Reading a nanobody interface with a DUF721 protein

Target, a DUF721 domain-containing protein from Balneolaceae (possibly one domain of it): MRFDTPKSLSSVLEEFIEKFPQKRKLKQGMILSAFAEVVGERMASEVEDLHFEGTKLAIKVKHPSWRAEIHANRFSIAKRLNSKVKGDVVSDIIVRS

Starting nanobody: EVQLQESGGGLVQAGGSLRLSCAASGSIGRMSLMGWYRQAPGKQREVVAVILNEEMIRYVDSVKGRFTISRDNAKNTVYLQMNSLKPEDTAVYYCNVYDLLTGKTAEWGKGTLVTVSS

The predicted pose of the binder on its target:
């Protein structure tokens, strides 16, 4: 039992979360909620839809210049999102019109 | 800042039941885990149960089948129904709110004392 040794509350809860049966869905939800923080308000305001297709994050953006910018930065965005949830949850980003 | 107020503790005989409540004031994020924790005399605070939603609940093994955690998001309140209480459940019970995105918790409240006599 990890609760029988000194640990911070956040450390204990992170271990609890890792044992959730649906931890992947939890972390995907966290990524969707954190998206605007990671990419910034300007880019986030151009996104019309954001959802997971398996391990890939699909981002719907109508304006071609914003699609190009998201695509050019897709690996950096995926890395920052995964770092935010401390997991390898986003495998790729797909930009759609 | 989130403020917490625990209530519902008391003295109960072994085998009895208690229902704890904890109201959170202020704004909590939608990715916030609410939970119950307890600290027995001379021991470290331990997680008892945590809830994000009705599908994401976890209990420490020693209370499974006896305790039920629930939350009412309209009231920002978390509950702990404690049945089949044992003397080893004697502790001060605390609630807290953990923001999954920021890793921040609220300041601990005073807690509510549960004493289970044999």
């Amino acid at each position: 039992m990890r609760f029988d040794t000194p640990k911070s509350l956040s450390s204990v809860l992170e271990e609890f979360i890792e044992k959730f049966p649906q931890k992947r869905k939890l972390k995907q939800g966290m990524i969707l909620s954190a998206f605007a923080e990671v990419v910034g308000e300007r880019m986030a305001s151009e996104v019309e839809d954001l959802h997971f297709e398996g391990t890939k994050l699909a981002i719907k953006v109508k304006h071609p210049s914003w699609r190009a910018e998201i695509h050019a930065n897709r690996f950096s965005i995926a890395k920052r999102l995964n770092s935010k949830v401390k997991g390898d949850v986003v495998s790729d980003i797909i930009v759609r019109s | 800042e989130v403020q917490l107020q625990e209530s519902g503790g008391g003295l109960v005989q072994a085998g009895g039941s208690l229902r704890l409540s904890c109201a959170a004031s202020g704004s909590i994020g939608r990715m916030s885990l609410m939970g119950w924790y307890r600290q027995a005399p001379g021991k470290q605070r331990e997680v008892v149960a945590v809830i994000l939603n009705e599908e994401m609940i976890r209990y420490v093994d020693s209370v499974k089948g006896r305790f039920t955690i629930s939350r009412d998001n309209a009231k920002n309140t978390v509950y702990l129904q404690m049945n089949s209480l044992k003397p080893e459940d004697t502790a001060v019970y605390y609630c807290n709110v953990y923001d999954l995105l920021t890793g921040k918790t609220a300041e601990w409240g005073k807690g509510t004392l549960v004493t289970v006599s044999s």

The site is largely helical. It includes target L9, S10, L13, E14, F16 and I17 along one stretch, L26, G29, M30, S33 and A34 along another, and F20 in a loop between them, with K84 to K86 nearby. Both chains are numbered sequentially, without an antibody numbering scheme, and every substitution is in the binder. All structures and effects on binding are computed from a model's assessment of the interface, and none is measured. The starting nanobody is the first running best.

1. Q: What does Y98L, in CDR3, do to the complex? A: It is predicted to destabilize it. Binder Y98 lies against target S10, L13 and I17, whereas the leucine mutant cannot be placed reliably on the target. A smaller, branched side chain may be a poor stand-in for the broad ring along this helix.

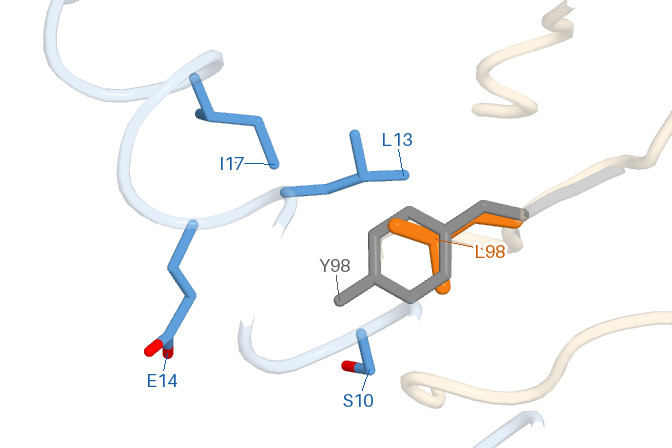
Y98L beside target S10, L13, E14 and I17, with the old side chain gray, the new one orange and target residues blue. Each close-up shows one of several predicted models, with close polar atoms joined by dashes; the discussion ignores those that don't recur across predictions.

2. Q: How does L101E, also in CDR3, fare? A: Predicted binding is weaker. Binder L101 rests against target M30 and S33, and with glutamate the model finds no trustworthy binding arrangement. A charge is probably costly beside the greasy methionine, where it would shed water with little in return.

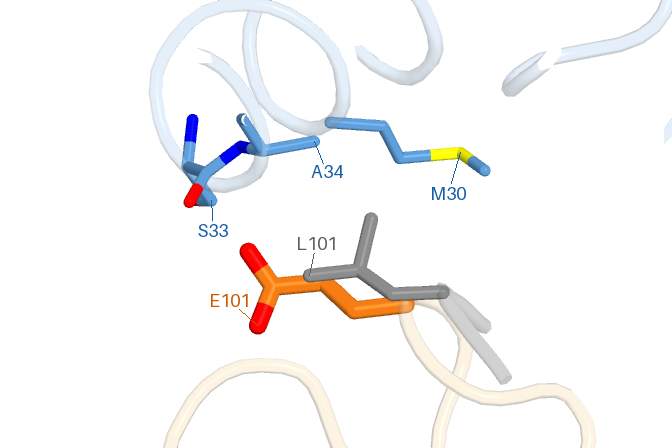
L101E laid onto the earlier design's pose, with target M30, S33 and A34.

3. Q: And an aromatic residue at the same position, L101Y? A: This mutant is predicted to destabilize the complex. The docking is again uncertain, so no new contacts can be set against leucine's with target M30 and S33. The spot may favor a compact, wholly nonpolar side chain.

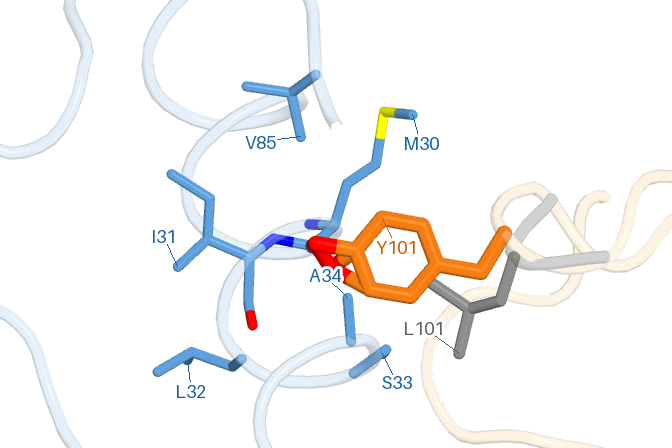
L101Y with target M30, I31, L32, S33, A34 and V85.

4. Q: What follows from M31Y, in CDR1? A: Predicted binding is stronger, and the mutant becomes the running best. Binder M31 touches target G29 and M30. Tyrosine keeps both, reaches target L26 and hydrogen-bonds to the G29 backbone, while binder L52 also meets L26. Glycine leaves the helix surface open, which plausibly lets a flat ring settle close.

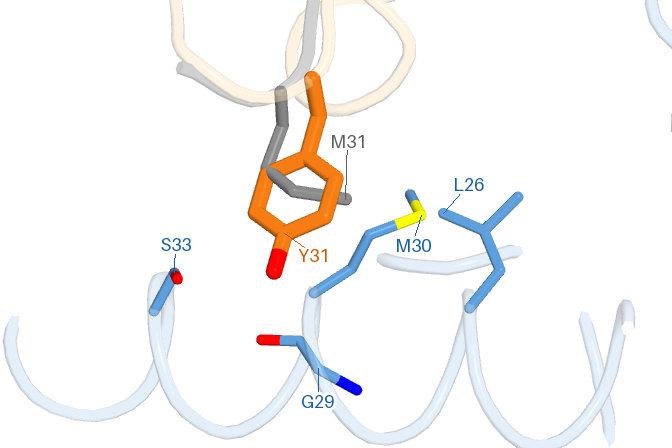
M31Y with target L26, G29, M30 and S33.

5. Q: What happens with Y31R? A: Predicted binding is far weaker. Arginine gives up tyrosine's packing against target L26, G29 and M30, along with the backbone hydrogen bond, and only grazes target S33. Binder L101 gains target A34, but a flexible, charged chain seems ill suited to the mostly nonpolar patch that the ring covers.

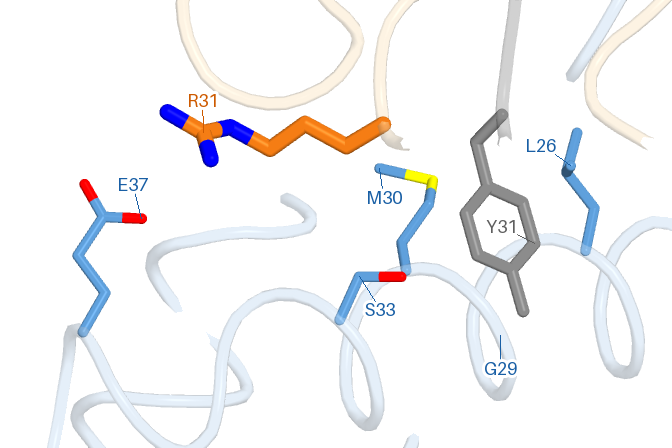
Y31R with target L26, G29, M30, S33 and E37.

6. Q: What if the side chain at 98 is removed, as in Y98G? A: The substitution is predicted to destabilize the complex. In the running best, binder Y98 contacts target S10, L13 and E14 and hydrogen-bonds to E14. Glycine scarcely reaches L13, and the nanobody shifts, with binder L33 trading target I17 for F16. The tyrosine may help set the binder's position.

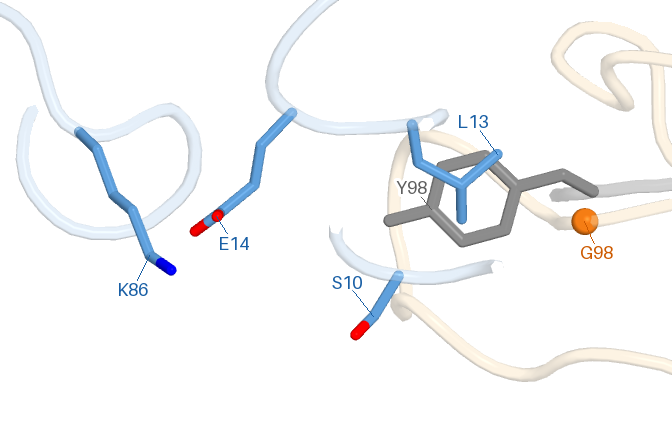
Y98G with target S10, L13, E14 and K86.

7. Q: How does a larger ring, Y98W, compare? A: Predicted binding is weaker than for the running best. Tryptophan still covers target S10, L13 and E14, but the hydrogen bond to E14 is gone, as is one between binder Q44 and target R2. Aromatic bulk alone appears insufficient, and tyrosine's shape and hydroxyl may both matter.

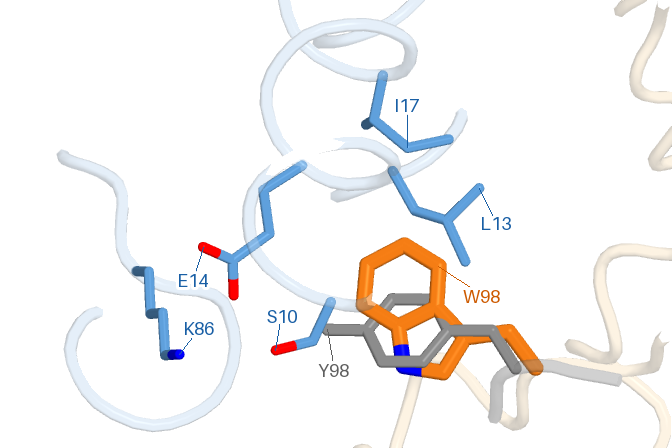
Y98W with target S10, L13, E14, I17 and K86.

8. Q: What is the effect of I57V, in CDR2? A: Predicted binding is about the same, so the running best stays. Either side chain only brushes target F20. The bond between binder Q44 and target R2 disappears here too, which suggests that it contributes little.

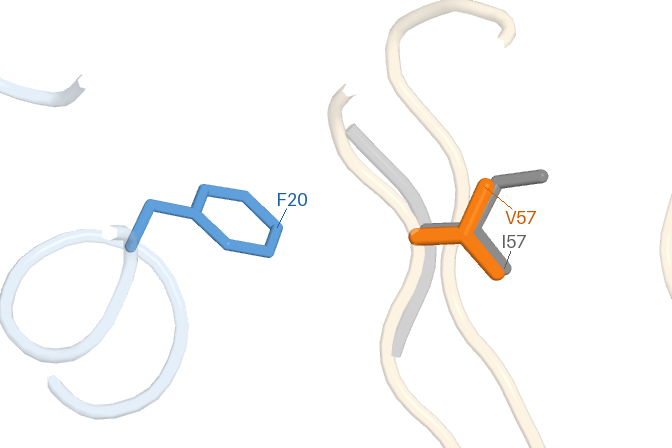
I57V with target F20.

9. Q: What does T105F, in CDR3, bring? A: It is predicted to stabilize the complex and is carried forward. Threonine touches only target L9, while phenylalanine spans L9, S10 and L13, probably burying more of the helix's nonpolar face. The framework contacts also rearrange: binder Q44, R45 and V47 gain target P6, L9 and V12 respectively, and contacts with target R2 and F3 are lost. The ring's own packing may therefore be only part of the reason.

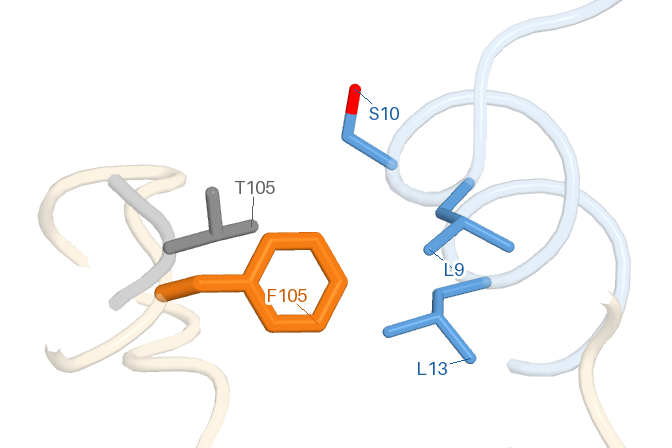
T105F with target L9, S10 and L13.

10. Q: How does a small polar residue do in Y31N? A: The mutant has weaker predicted binding. Asparagine keeps target M30 and hydrogen-bonds to S33, but loses tyrosine's contact with L26 and G29, including the backbone bond. Binder F105 also loses target S10. A new hydrogen bond apparently cannot repay the surface left uncovered.

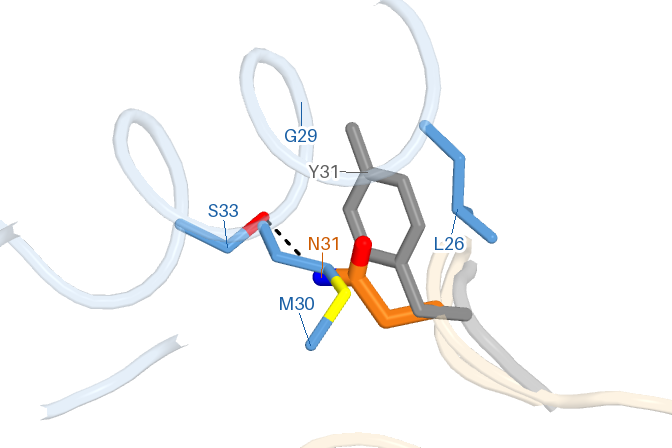
Y31N with target L26, G29, M30 and S33.

11. Q: With target E14 nearby, what does Y98R do? A: It is predicted to destabilize the complex. Arginine keeps contact with target S10 and L13, but hydrogen-bonds to S10 in place of E14, so the possible salt bridge does not form. Binder L100 loses target I17, F105 loses S10, and binder R58 comes near the like charge of target K19. Tyrosine's rigid ring may organize this region better than a flexible chain.

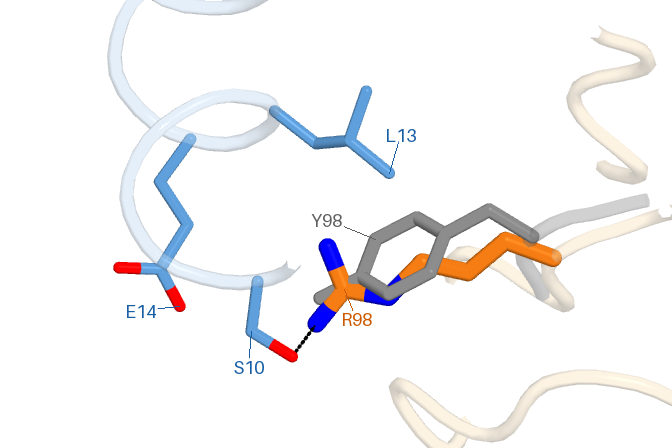
Y98R with target S10, L13 and E14.

12. Q: What about I57L? A: Predicted binding is essentially unchanged, and the substitution is not kept. Leucine, like isoleucine and valine, makes only glancing contact with target F20. This position seems too peripheral for such conservative swaps to register.

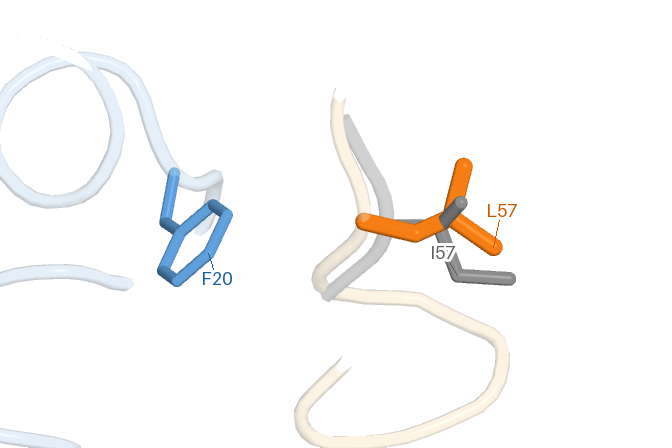
I57L with target F20.

13. Q: What comes of R58K/G103H, changing CDR2 and CDR3 together? A: The pair is predicted to stabilize the complex and joins the running best. Binder R58 contacts target F16, K19 and F20 and hydrogen-bonds to the K19 backbone, whereas lysine retains only F16. Binder G103 has no consistent partner, but histidine hydrogen-bonds to target E14 and the K84 backbone and leans against K86. Binder Y98 also packs more closely with E14. Histidine's ring can both donate and accept hydrogen bonds, which suits this polar corner, but neither substitution is tested alone, so the credit cannot be divided.

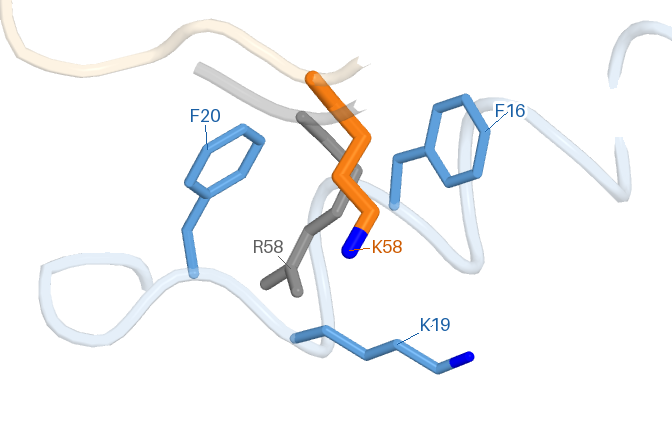
The R58K substitution with target F16, K19 and F20.

14. Q: How does the neutral, polar L101Q fare? A: Predicted binding is far weaker. Binder L101 now sits against target M30 and K84, and glutamine exchanges those contacts for a hydrogen bond to target S33. Together with the glutamate and tyrosine mutants, this points to a need for snug, nonpolar packing beside M30.

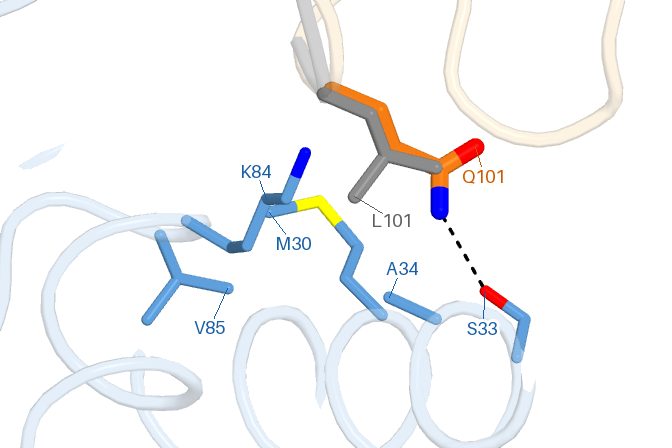
L101Q with target M30, S33, A34, K84 and V85.

15. Q: What does L33I, in CDR1, change? A: Predicted binding stays about level, and leucine is retained. Binder L33 touches target L13 and I17, while isoleucine touches only I17. The contacts do not show why losing L13 costs so little, though other binder residues also cover it.

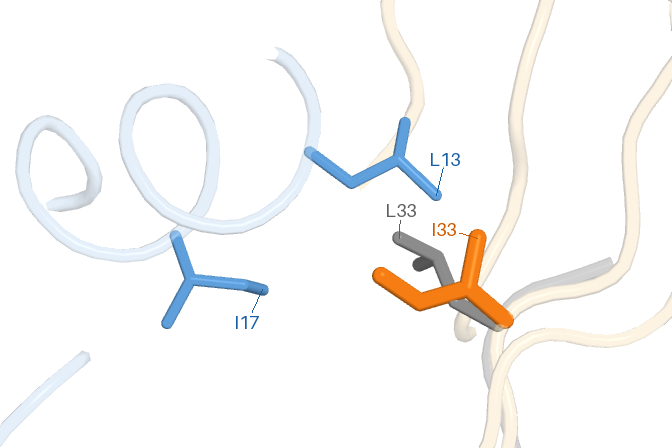
L33I with target L13 and I17.

16. Q: What happens when E55N removes a charge from CDR2? A: There is no appreciable change in predicted binding, and the running best stands. Glutamate only skims target Q22, and asparagine has no lasting contact with the target. The charge probably plays little part at the interface.

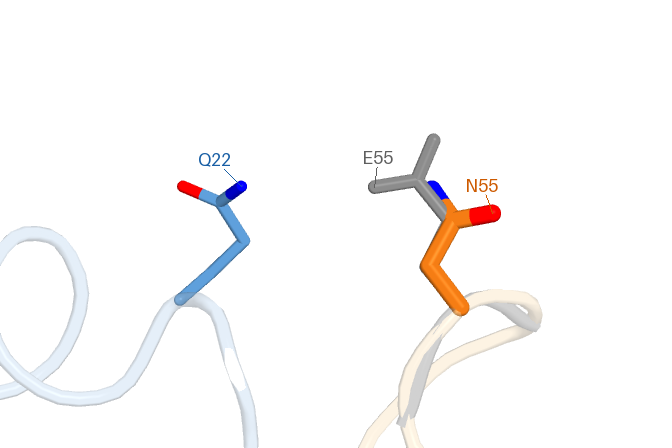
E55N with target Q22.

17. Q: And next door, M56I? A: The substitution is predicted to stabilize the complex and is kept. Binder M56 contacts target F20 and L26. Isoleucine holds both and adds F16, while binder L101 gains target A34. A branched, less flexible side chain may fit this hydrophobic cluster more closely.

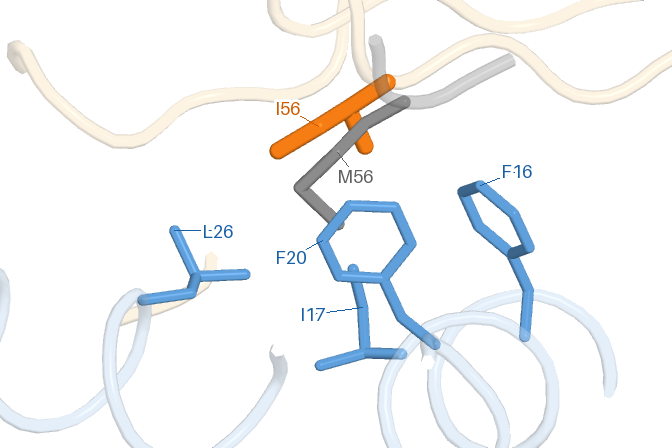
M56I with target F16, I17, F20 and L26.

The best design overall is M31Y/M56I/R58K/G103H/T105F. Its predicted binding is far stronger than that of the starting nanobody, and its interface is modelled with confidence.

Final sequence: EVQLQESGGGLVQAGGSLRLSCAASGSIGRYSLMGWYRQAPGKQREVVAVILNEEIIKYVDSVKGRFTISRDNAKNTVYLQMNSLKPEDTAVYYCNVYDLLTHKFAEWGKGTLVTVSS

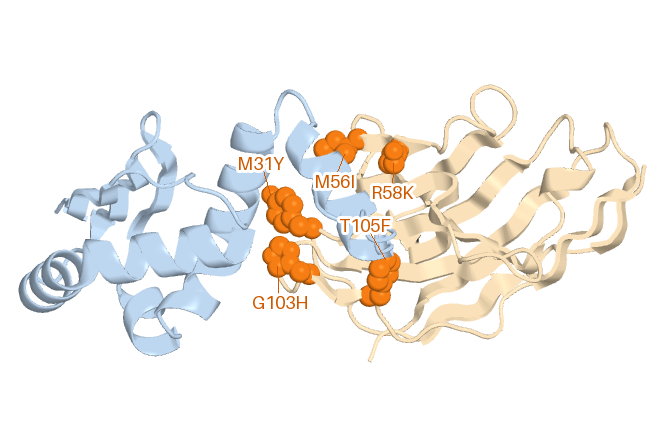
The final complex, with the target pale blue, the binder pale orange and side chains that differ from the start as orange spheres.

The predictions favor broad nonpolar coverage of this target's helices, with hydrogen bonds added where they preserve packing. Along target L9, S10 and L13, they favor phenylalanine at binder 105 and tyrosine at 98, which also bonds to target E14. Binder L33, V47 and V50 share target L13, and framework Y37, R45 and W108 surround target L9.

Around target G29 and M30, the preferred residues are tyrosine at binder 31 and leucine at 101, with binder L100 bridging target I17 and M30. The cluster of target F16, F20 and L26 favors a branched hydrophobic residue, isoleucine, at binder 56. Histidine at binder 103 reaches target E14, K84 and K86, although its benefit is predicted only in combination with K58.

The modelled results argue against arginine or asparagine at binder 31, polar, charged or bulky replacements at 101, and every tested replacement of Y98. In particular, trading packing near target M30 for a hydrogen bond to S33 is disfavored from both 31 and 101. The conservative substitutions tried at binder 33, 55 and 57 make little predicted difference.